Side-chain preferences of a nanobody designed against a Blautia heavy-metal-associated domain

The target sequence came from a heavy-metal-associated domain-containing protein of Blautia sp.: NKTLVKVTVNVEGMMCGHCEAHVNKAIQAAFGAEDVVSSHENGTTVFSVPEKVDEAKVEEVIKEAGYEFKGITQE

The starting binder was a nanobody (VHH) of 120 residues: QVQLQESGGGLVQPGGSLRLSCAASGSDIKFFVLGWYRQDPGKGRELVALINHMGFTNYAGSVKGRFTISRDNAKNTVYLEMSSLKPEDTAVYYCNARDYDSDYGYSDFWGQGTQVTVSS

Co-folded model of the target and the binder:
């Protein structure tokens, strides 16, 4: 089995657990990802998907949730 | 149920200013992500500006430095201050309120739109 792609998004503007929950729900709605983890302390959102995601779509999702996209890494 | 009503659109000359307002009723929008989108005929809606529940803002690159979004939770209202208006800002502007307090992601609520026309 091929392992899932781990996506790490750098996100600015999260300041609390509510912010983390908003970003988690936005990512889940957009990509169907389970176990999305956002950390305002680290400024990251991490999730796993079967194939690499469109980075422009991720940026759009973050912006529409009300936060700033600062970068993305996909492994 | 949240209902949104935009106001403040109109005809303005290039370089002019307008202030759009969007009043919400039916629910308190304190924790919603609020935004303004715009749409030309035959195209999809384009994000213009957003403000989240903590006051953090995002802007489309084409409007940065010219538009300012703000919210007044006590009045259940979101605003868009538009300055240095250009003909390409001509569009129907829609207010959006997004509620993430849902078990299944989020719910979007939209106003009916207000026309902004920038022309000589």
């Amino acid at each position: 089995n091929k392992t899932l792609v781990k996506v790490t998004v750098n996100v600015e503007g999260m300041m609390c657990g509510h912010c983390e929950a908003h970003v988690n729900k936005a990512i889940q709605a957009a990509f169907g990802a389970e176990d999305v983890v956002s950390s305002h302390e680290n400024g990251t959102t991490v999730f796993s998907v079967p194939e690499k995601v469109d980075e422009a779509k991720v940026e759009e999702v973050i912006k529409e949730a009300g936060y700033e996209f600062k970068g993305i890494t996909q492994e | 149920q949240v209902q949104l009503q935009e106001s403040g659109g109109g005809l303005v000359q290039p370089g002019g200013s307008l202030r759009l307002s969007c009043a919400a009723s039916g629910s308190d929008i304190k924790f919603f992500v609020l935004g303004w989108y715009r749409q030309d005929p035959g195209k999809g809606r384009e994000l213009v500006a957003l403000i989240n529940h903590m006051g953090f803002t995002n802007y489309a690159g084409s409007v940065k430095g010219r538009f300012t979004i703000s919210r007044d939770n006590a009045k259940n209202t979101v605003y868009l201050e538009m300055s240095s208006l250009k003909p390409e800002d001509t569009a129907v502007y829609y207010c959006n309120a997004r509620d993430y307090d849902s078990d299944y992601g989020y719910s979007d609520f939209w106003g009916q739109g207000t026309q902004v026309t920038v022309s000589s």

The site on the target comprised two helical stretches, H18 to A29 and K63 to A65, together with loop residues G13, M15, C16, G32, G66 and Y67 and strand residues E12 and E68. Residues were numbered sequentially along each chain, not by an antibody scheme. All structures and outcomes were computed predictions, and none was measured in a laboratory. Each candidate was made from, and compared with, the best design up to that point, called the working design.

1. Y100H, in the binder's CDR3, was predicted to bind more loosely than the starting design. The mutation replaced a phenol ring with a smaller, more polar imidazole. Neither binder could be placed reliably on the target, so no contact explained the decline, and the starting sequence remained the working design.

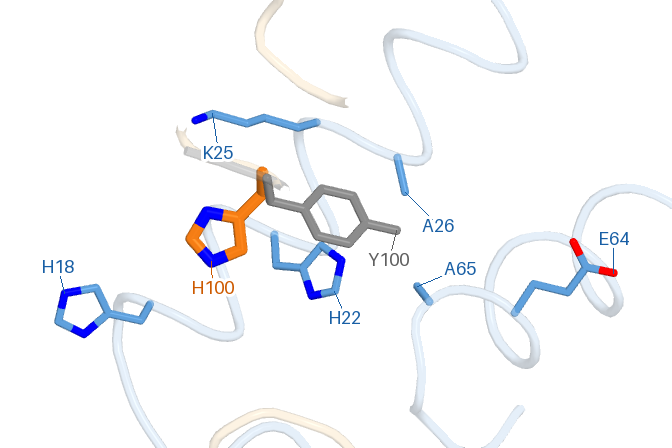
Y100H is shown with the old side chain in gray, the new one in orange, and target H18, H22, K25, A26, E64 and A65 in blue. Only one of the repeated predictions is pictured each time, with dashes for its possible hydrogen bonds; the discussion ignores those that don't recur across predictions.

2. Taken on its own, N52Q in CDR2 appeared to disfavor binding in the prediction. Glutamine kept the amide but carried it one methylene further from the backbone. With the binding geometry uncertain before and after, the cause remained unclear, and N52 was retained.

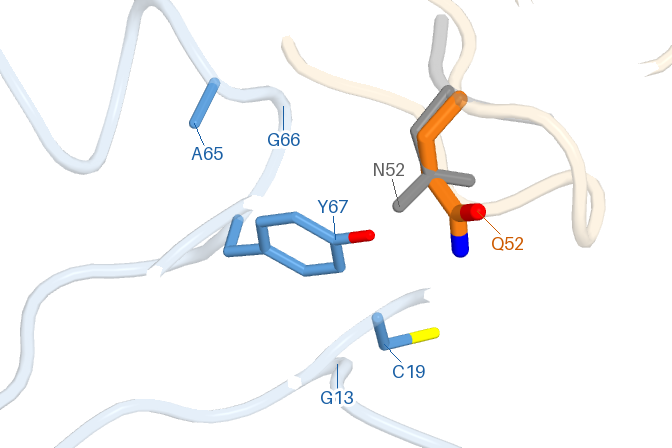
N52Q is shown with target G13, C19, A65, G66 and Y67.

3. Y59R in the binder's CDR2 left predicted binding flat. Exchanging an aromatic ring for a flexible, positively charged side chain did not resolve how the two proteins met, and the mutation was not carried forward.

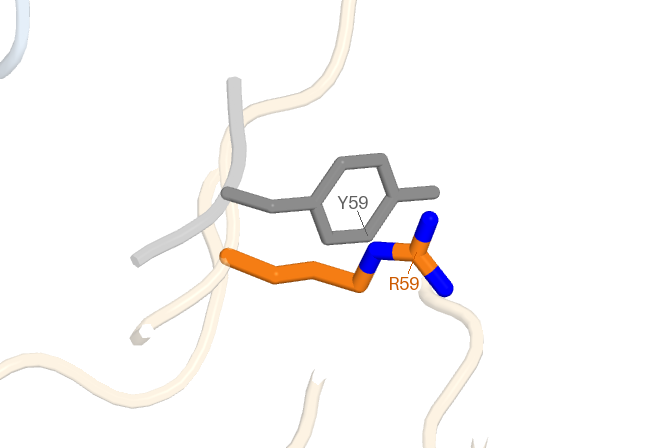
Y59R is shown with no target residue near enough to be drawn.

4. The binder bearing Y100T was predicted to perform like the working design. Its placement was again uncertain, but the tolerance of a small, branched alcohol suggested that the tyrosine ring had been contributing little on balance. Y100 stayed.

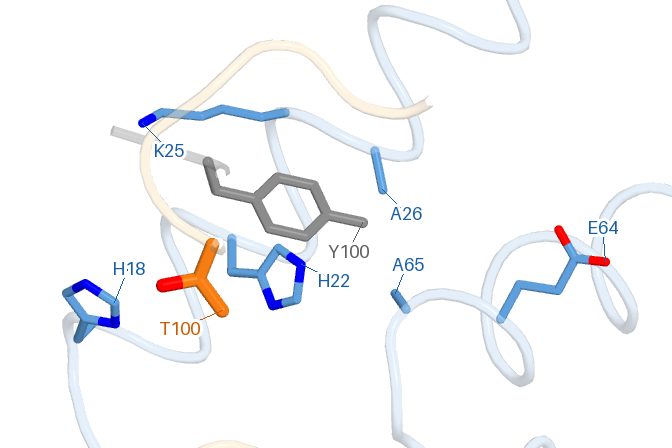
Y100T is shown among target H18, H22, K25, A26, E64 and A65.

5. Y100F was flagged by the prediction as probably tighter than the working design. A well-defined complex now emerged, in which F100 lay against target H22, K25, A26 and A65 and made a backbone hydrogen bond to K25. Since only a hydroxyl had been removed, this patch between the helices seemed to suit a ring without a polar tip, which can be costly to bury. Y100F was adopted.

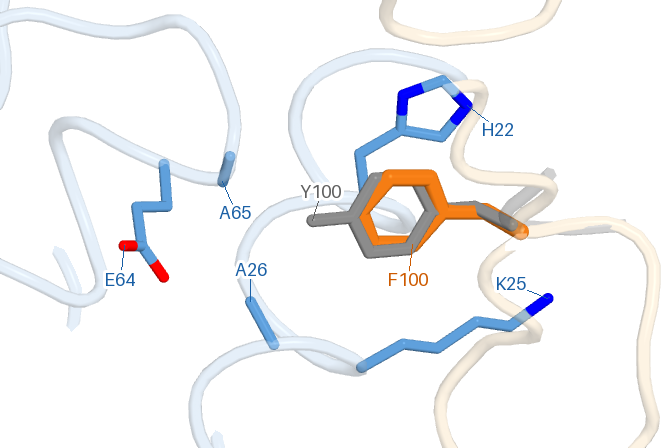
Y100F is shown among target H22, K25, A26, E64 and A65.

6. In isolation, F56R in CDR2 appeared neutral for modelled binding. The phenylalanine had rested on target G13, Y67 and E68. Arginine kept the first two contacts and formed a salt bridge with E68, while binder N52 lost its packing against target G66. The charge pair may simply have offset the lost packing, and F56 was kept.

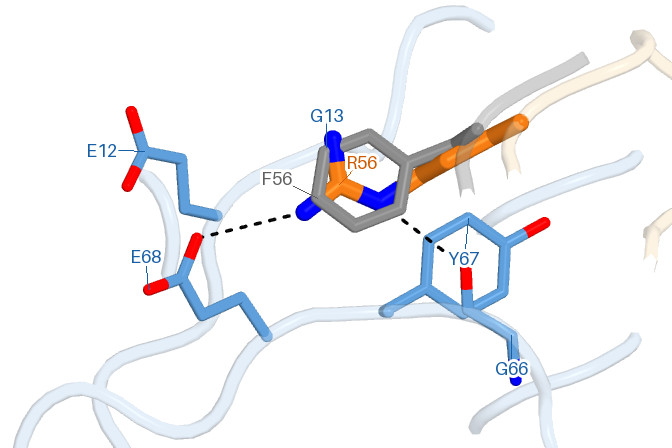
F56R is shown beside target E12, G13, G66, Y67 and E68.

7. G105D in CDR3 sent predicted binding sharply down. The glycine had only grazed target K25, Q28 and A29, yet with aspartate the binder no longer had a dependable placement, despite the nearby positive lysine. The loop may have needed glycine's small size or backbone freedom, and the mutation was discarded.

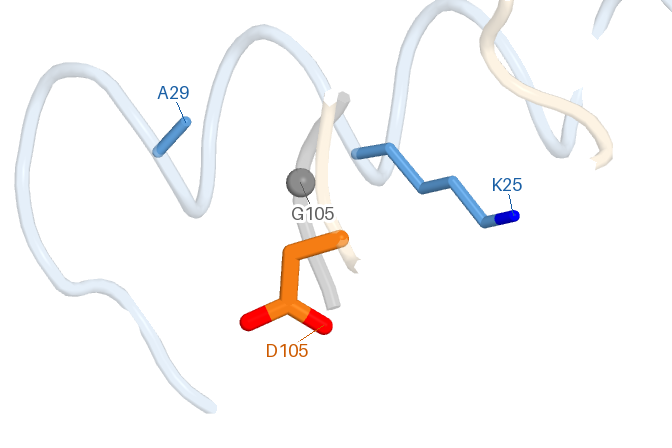
G105D is shown beside target K25 and A29.

8. The binder bearing L50I in CDR2 outperformed the working design in the prediction. Leucine had contacted target E64 and G66, whereas isoleucine met only E64. Elsewhere, binder Y37 gained a hydrogen bond to target E64, and binder N58 came against target K63. The benefit of moving the side-chain branch closer to the backbone therefore seemed indirect, arising from a better fit of its neighbors. L50I joined Y100F in the working design.

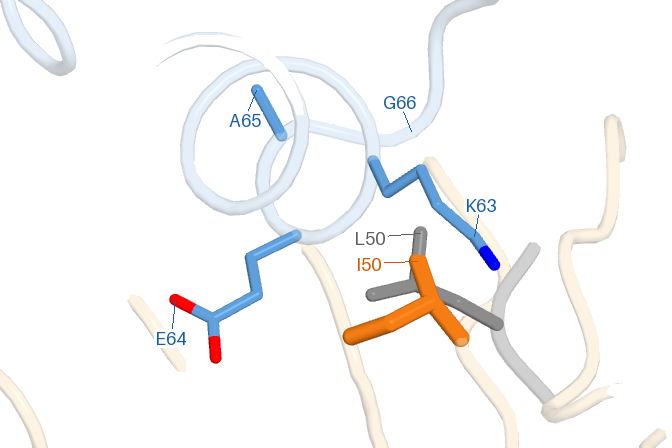
L50I is shown with target K63, E64, A65 and G66.

9. N52Y was computed to be probably far looser than the working design. The asparagine had been hydrogen-bonded to the backbone of target G66, and the tyrosine variant yielded no reliable complex. A bulky ring plausibly could not fit where a short amide approached the target's main chain. N52 was retained.

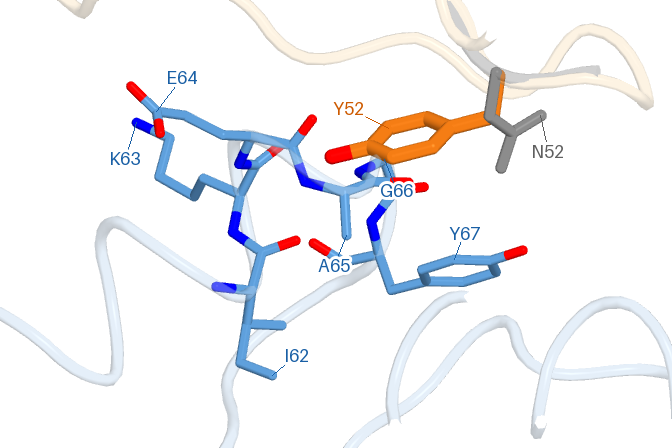
N52Y is overlaid on the earlier design's pose, beside target residues I62 to Y67.

10. By itself, F100I appeared to disfavor modelled binding strongly. F100 had covered target H22, K25 and A26, with a backbone hydrogen bond to K25, whereas isoleucine left the binder's position unresolved. Hydrophobicity alone seemed insufficient, perhaps because a branched chain could not reproduce the flat face of a ring. F100 stayed.

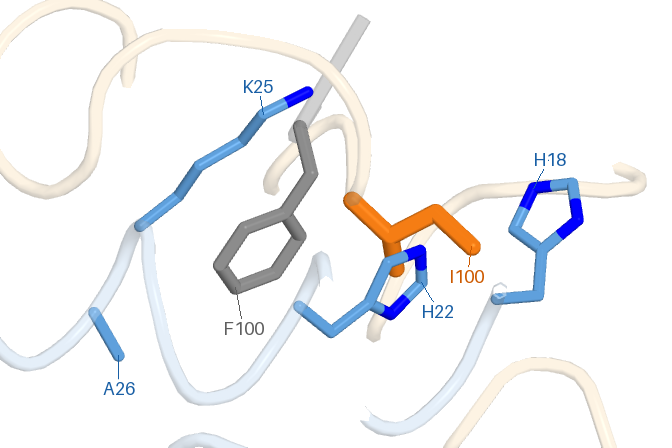
F100I is overlaid on the earlier design's pose, beside target H18, H22, K25 and A26.

11. N52Q, now on the binder carrying L50I+Y100F, brought predicted binding far down. The geometry in which N52 bonded to the backbone of target G66 gave way to an uncertain one. Glutamine had thus fared poorly in both backgrounds, suggesting that the reach of the amide mattered as well as its chemistry. The candidate was set aside.

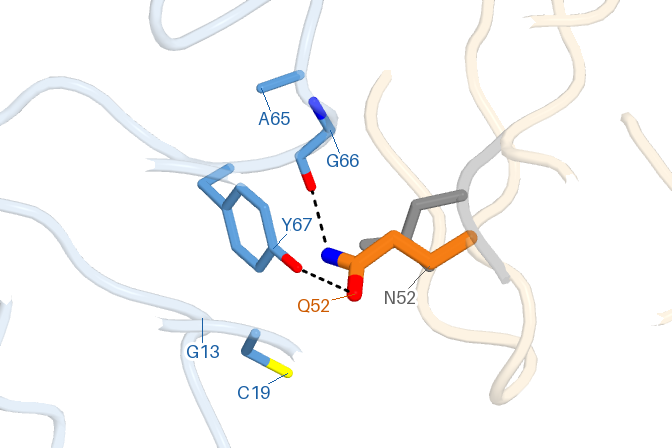
N52Q is shown near target G13, C19, A65, G66 and Y67.

12. The binder bearing V33L in CDR1 was predicted to underperform the working design by a wide margin. Valine had lightly brushed target H22, E64 and A65. Leucine pressed against A65, and binder H53 gained a hydrogen bond to target H22, but target E64 lost both its hydrogen bond with binder Y37 and its salt bridge with binder R98. The longer side chain may have pushed this part of the interface out of alignment, and it was not kept.

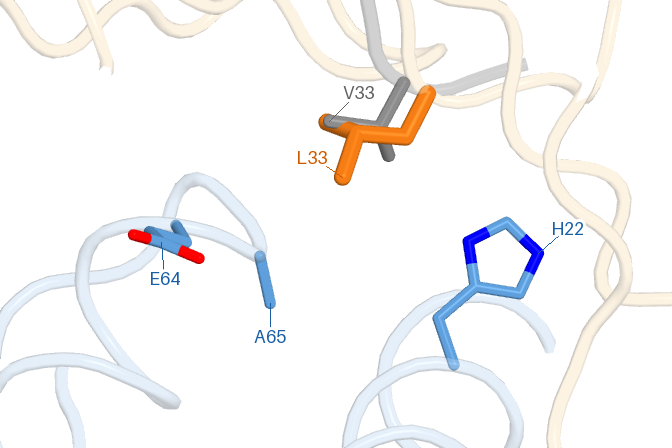
V33L is shown with target H22, E64 and A65.

13. R98L in CDR3 was flagged as probably much looser in the prediction. Arginine had formed a salt bridge with target E64, and with leucine no trustworthy arrangement was found. A shorter, nonpolar side chain was presumably a poor partner for the carboxylate, although the effects of charge and length could not be separated. R98 remained.

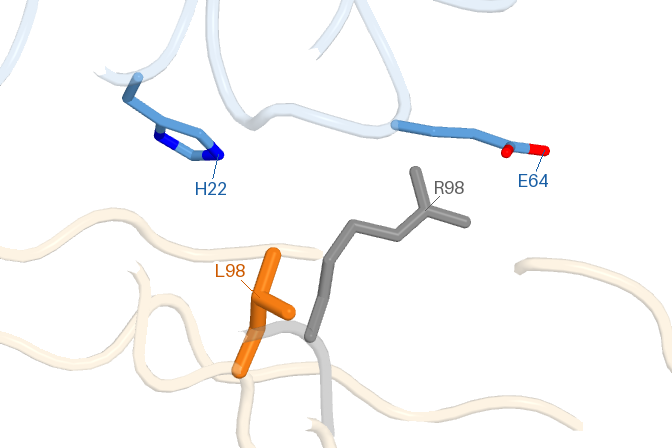
R98L is shown with target H22 and E64.

14. Taken alone, V33T appeared to favor predicted binding greatly. Where valine had made only glancing contacts, threonine sat against target A65 and hydrogen-bonded to its backbone. Binder Y104 also gained hydrogen bonds to the backbone of target G32 and A33, although binder R98 lost its salt bridge with target E64. Threonine probably succeeded by adding a hydroxyl within valine's shape, without the bulk of leucine. V33T was carried forward.

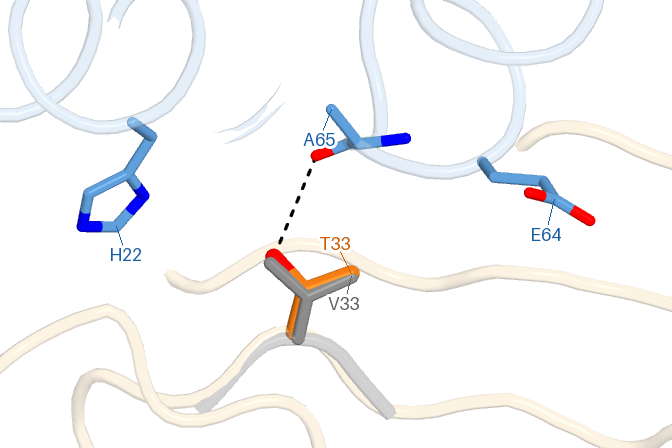
V33T is shown with target H22, E64 and A65.

15. F100M on the binder lowered expected binding steeply. The ring had again lain across target H22, K25 and A26, and the methionine variant could not be positioned with confidence. A flexible hydrophobic chain thus also failed to replace it, supporting the inference that this patch preferred a rigid, nonpolar aromatic group. F100 was kept.

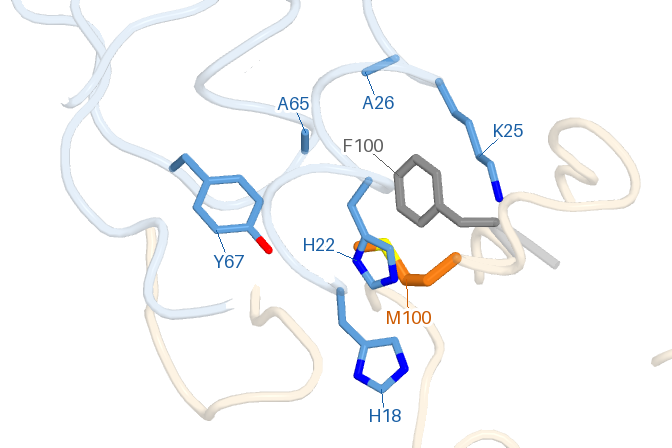
F100M is overlaid on the earlier design's pose, beside target H18, H22, K25, A26, A65 and Y67.

16. The binder bearing H53L in CDR2 was predicted to outperform the working design. Histidine had contacted target C19 and H22, and leucine extended this coverage to H18, suggesting that a nonpolar side chain fitted well against the cysteine and the two rings. Binder F31 gained a backbone hydrogen bond to target H22, binder I50 reached target G66, and binder N52 bonded to the backbone of target G13. These gains apparently outweighed the hydrogen bonds lost from binder Y37 to target E64 and from binder N58 to the backbone of target K63 and Y67. H53L was adopted.

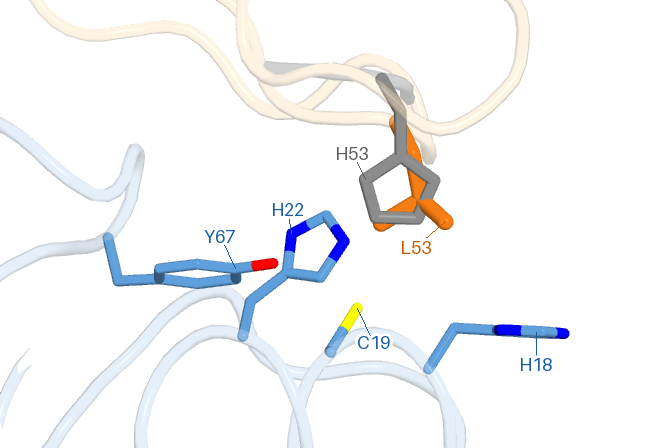
H53L is shown among target H18, C19, H22 and Y67.

17. Y104Q in CDR3 was probably indistinguishable from the working design in computed binding. The tyrosine by then rested on target Q28 and hydrogen-bonded to its backbone, whereas glutamine only skimmed target A29. Those tyrosine contacts therefore seemed to contribute little, but with nothing gained, Y104 stayed.

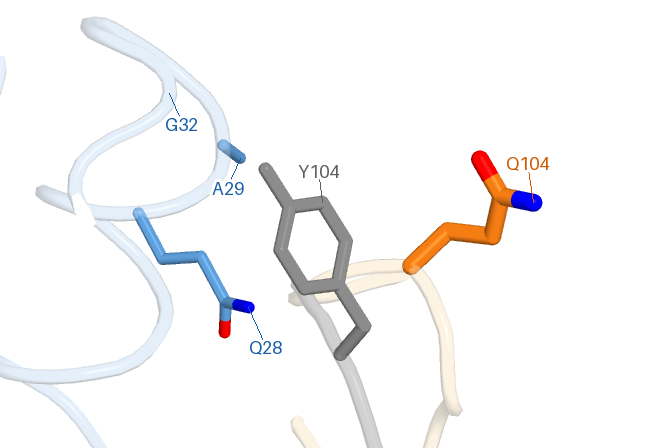
Y104Q is shown beside target Q28, A29 and G32.

18. On its own, Y106T in CDR3 appeared markedly unfavorable for predicted binding. Tyrosine had covered target A26 and A29, while threonine scarcely reached K25 and A29. Binder Y104 also lost its hydrogen bond and packing with target Q28. The small alanines probably left a shallow helical surface that required a large side chain, one that may also have supported the surrounding loop. Y106 was retained.

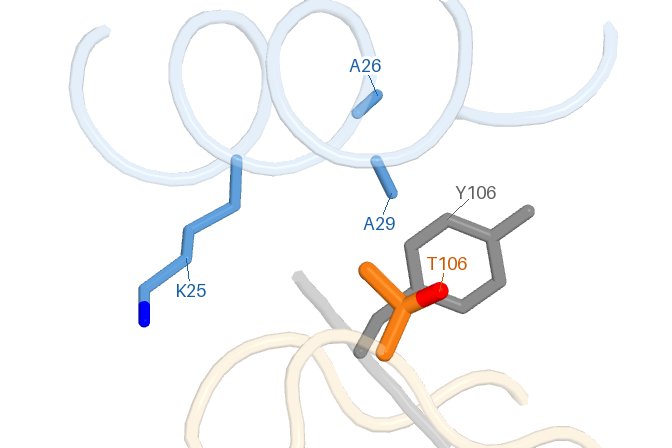
Y106T is shown beside target K25, A26 and A29.

19. F31I in the binder's CDR1 took modelled binding far below that of the working design. F31 had leaned on target H18 and made a backbone hydrogen bond to target H22, whereas isoleucine had only marginal contact with H22. Binder R98 also lost its packing on target E64, and a new hydrogen bond from binder N58 to the backbone of target Y67 did not compensate. The aromatic ring may have held CDR1 against the helix, and the mutation was dropped.

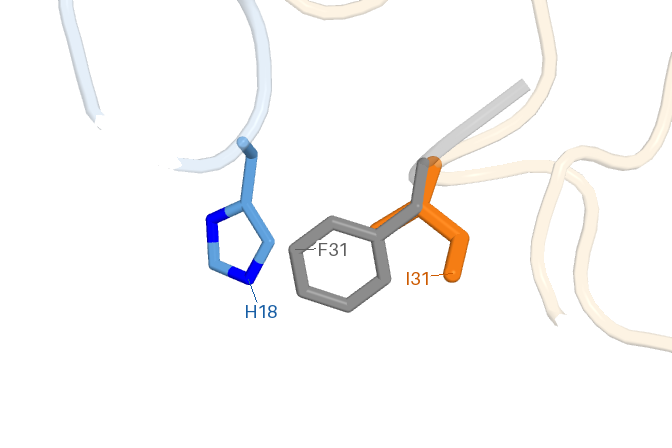
F31I is shown beside target H18.

The best design overall carried V33T+L50I+H53L+Y100F. It had a confidently modelled interface and was predicted to bind far better than the starting nanobody.

Its sequence was: QVQLQESGGGLVQPGGSLRLSCAASGSDIKFFTLGWYRQDPGKGRELVAIINLMGFTNYAGSVKGRFTISRDNAKNTVYLEMSSLKPEDTAVYYCNARDFDSDYGYSDFWGQGTQVTVSS

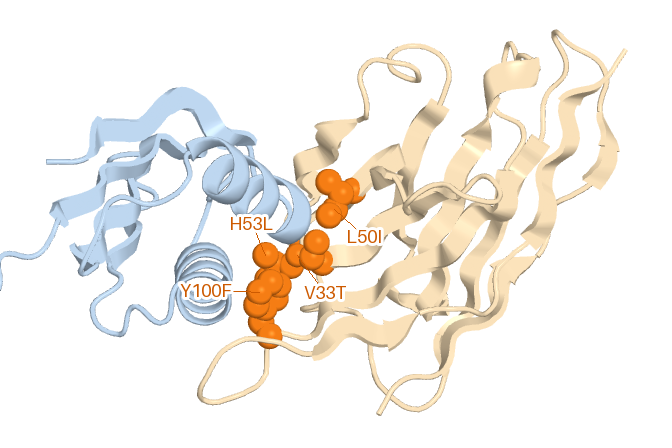
The whole final complex is shown with the target in pale blue, the binder in pale orange and the mutated side chains as orange spheres.

Taken together, the predictions favored a binder that covered the target helix from H18 to A29 with aromatic and nonpolar side chains. Binder F100 lay on target H22, K25, A26 and A65, and phenylalanine was preferred there to tyrosine, histidine, threonine, isoleucine and methionine. Around it, the favored binder residues were aromatic F31 against target H18, aliphatic L53 against target H18, C19 and H22, and aromatic Y106 over target A26 and A29.

Where the target offered its backbone, the predictions favored short polar side chains, with binder T33 bonding to target A65 and binder N52 to target G13 and G66. Beside target E64, they favored isoleucine at binder position 50 and arginine at 98, although the arginine's salt bridge did not persist. Binder positions 56, 59 and 104 each tolerated the one substitution tried. Binder L47, M54 and S102 also contacted the target but were never varied.

The changes that the predictions most strongly disfavored were longer side chains at binder positions 33 and 52, loss of the rings of F31, F100 and Y106, leucine in place of R98, and aspartate in place of G105.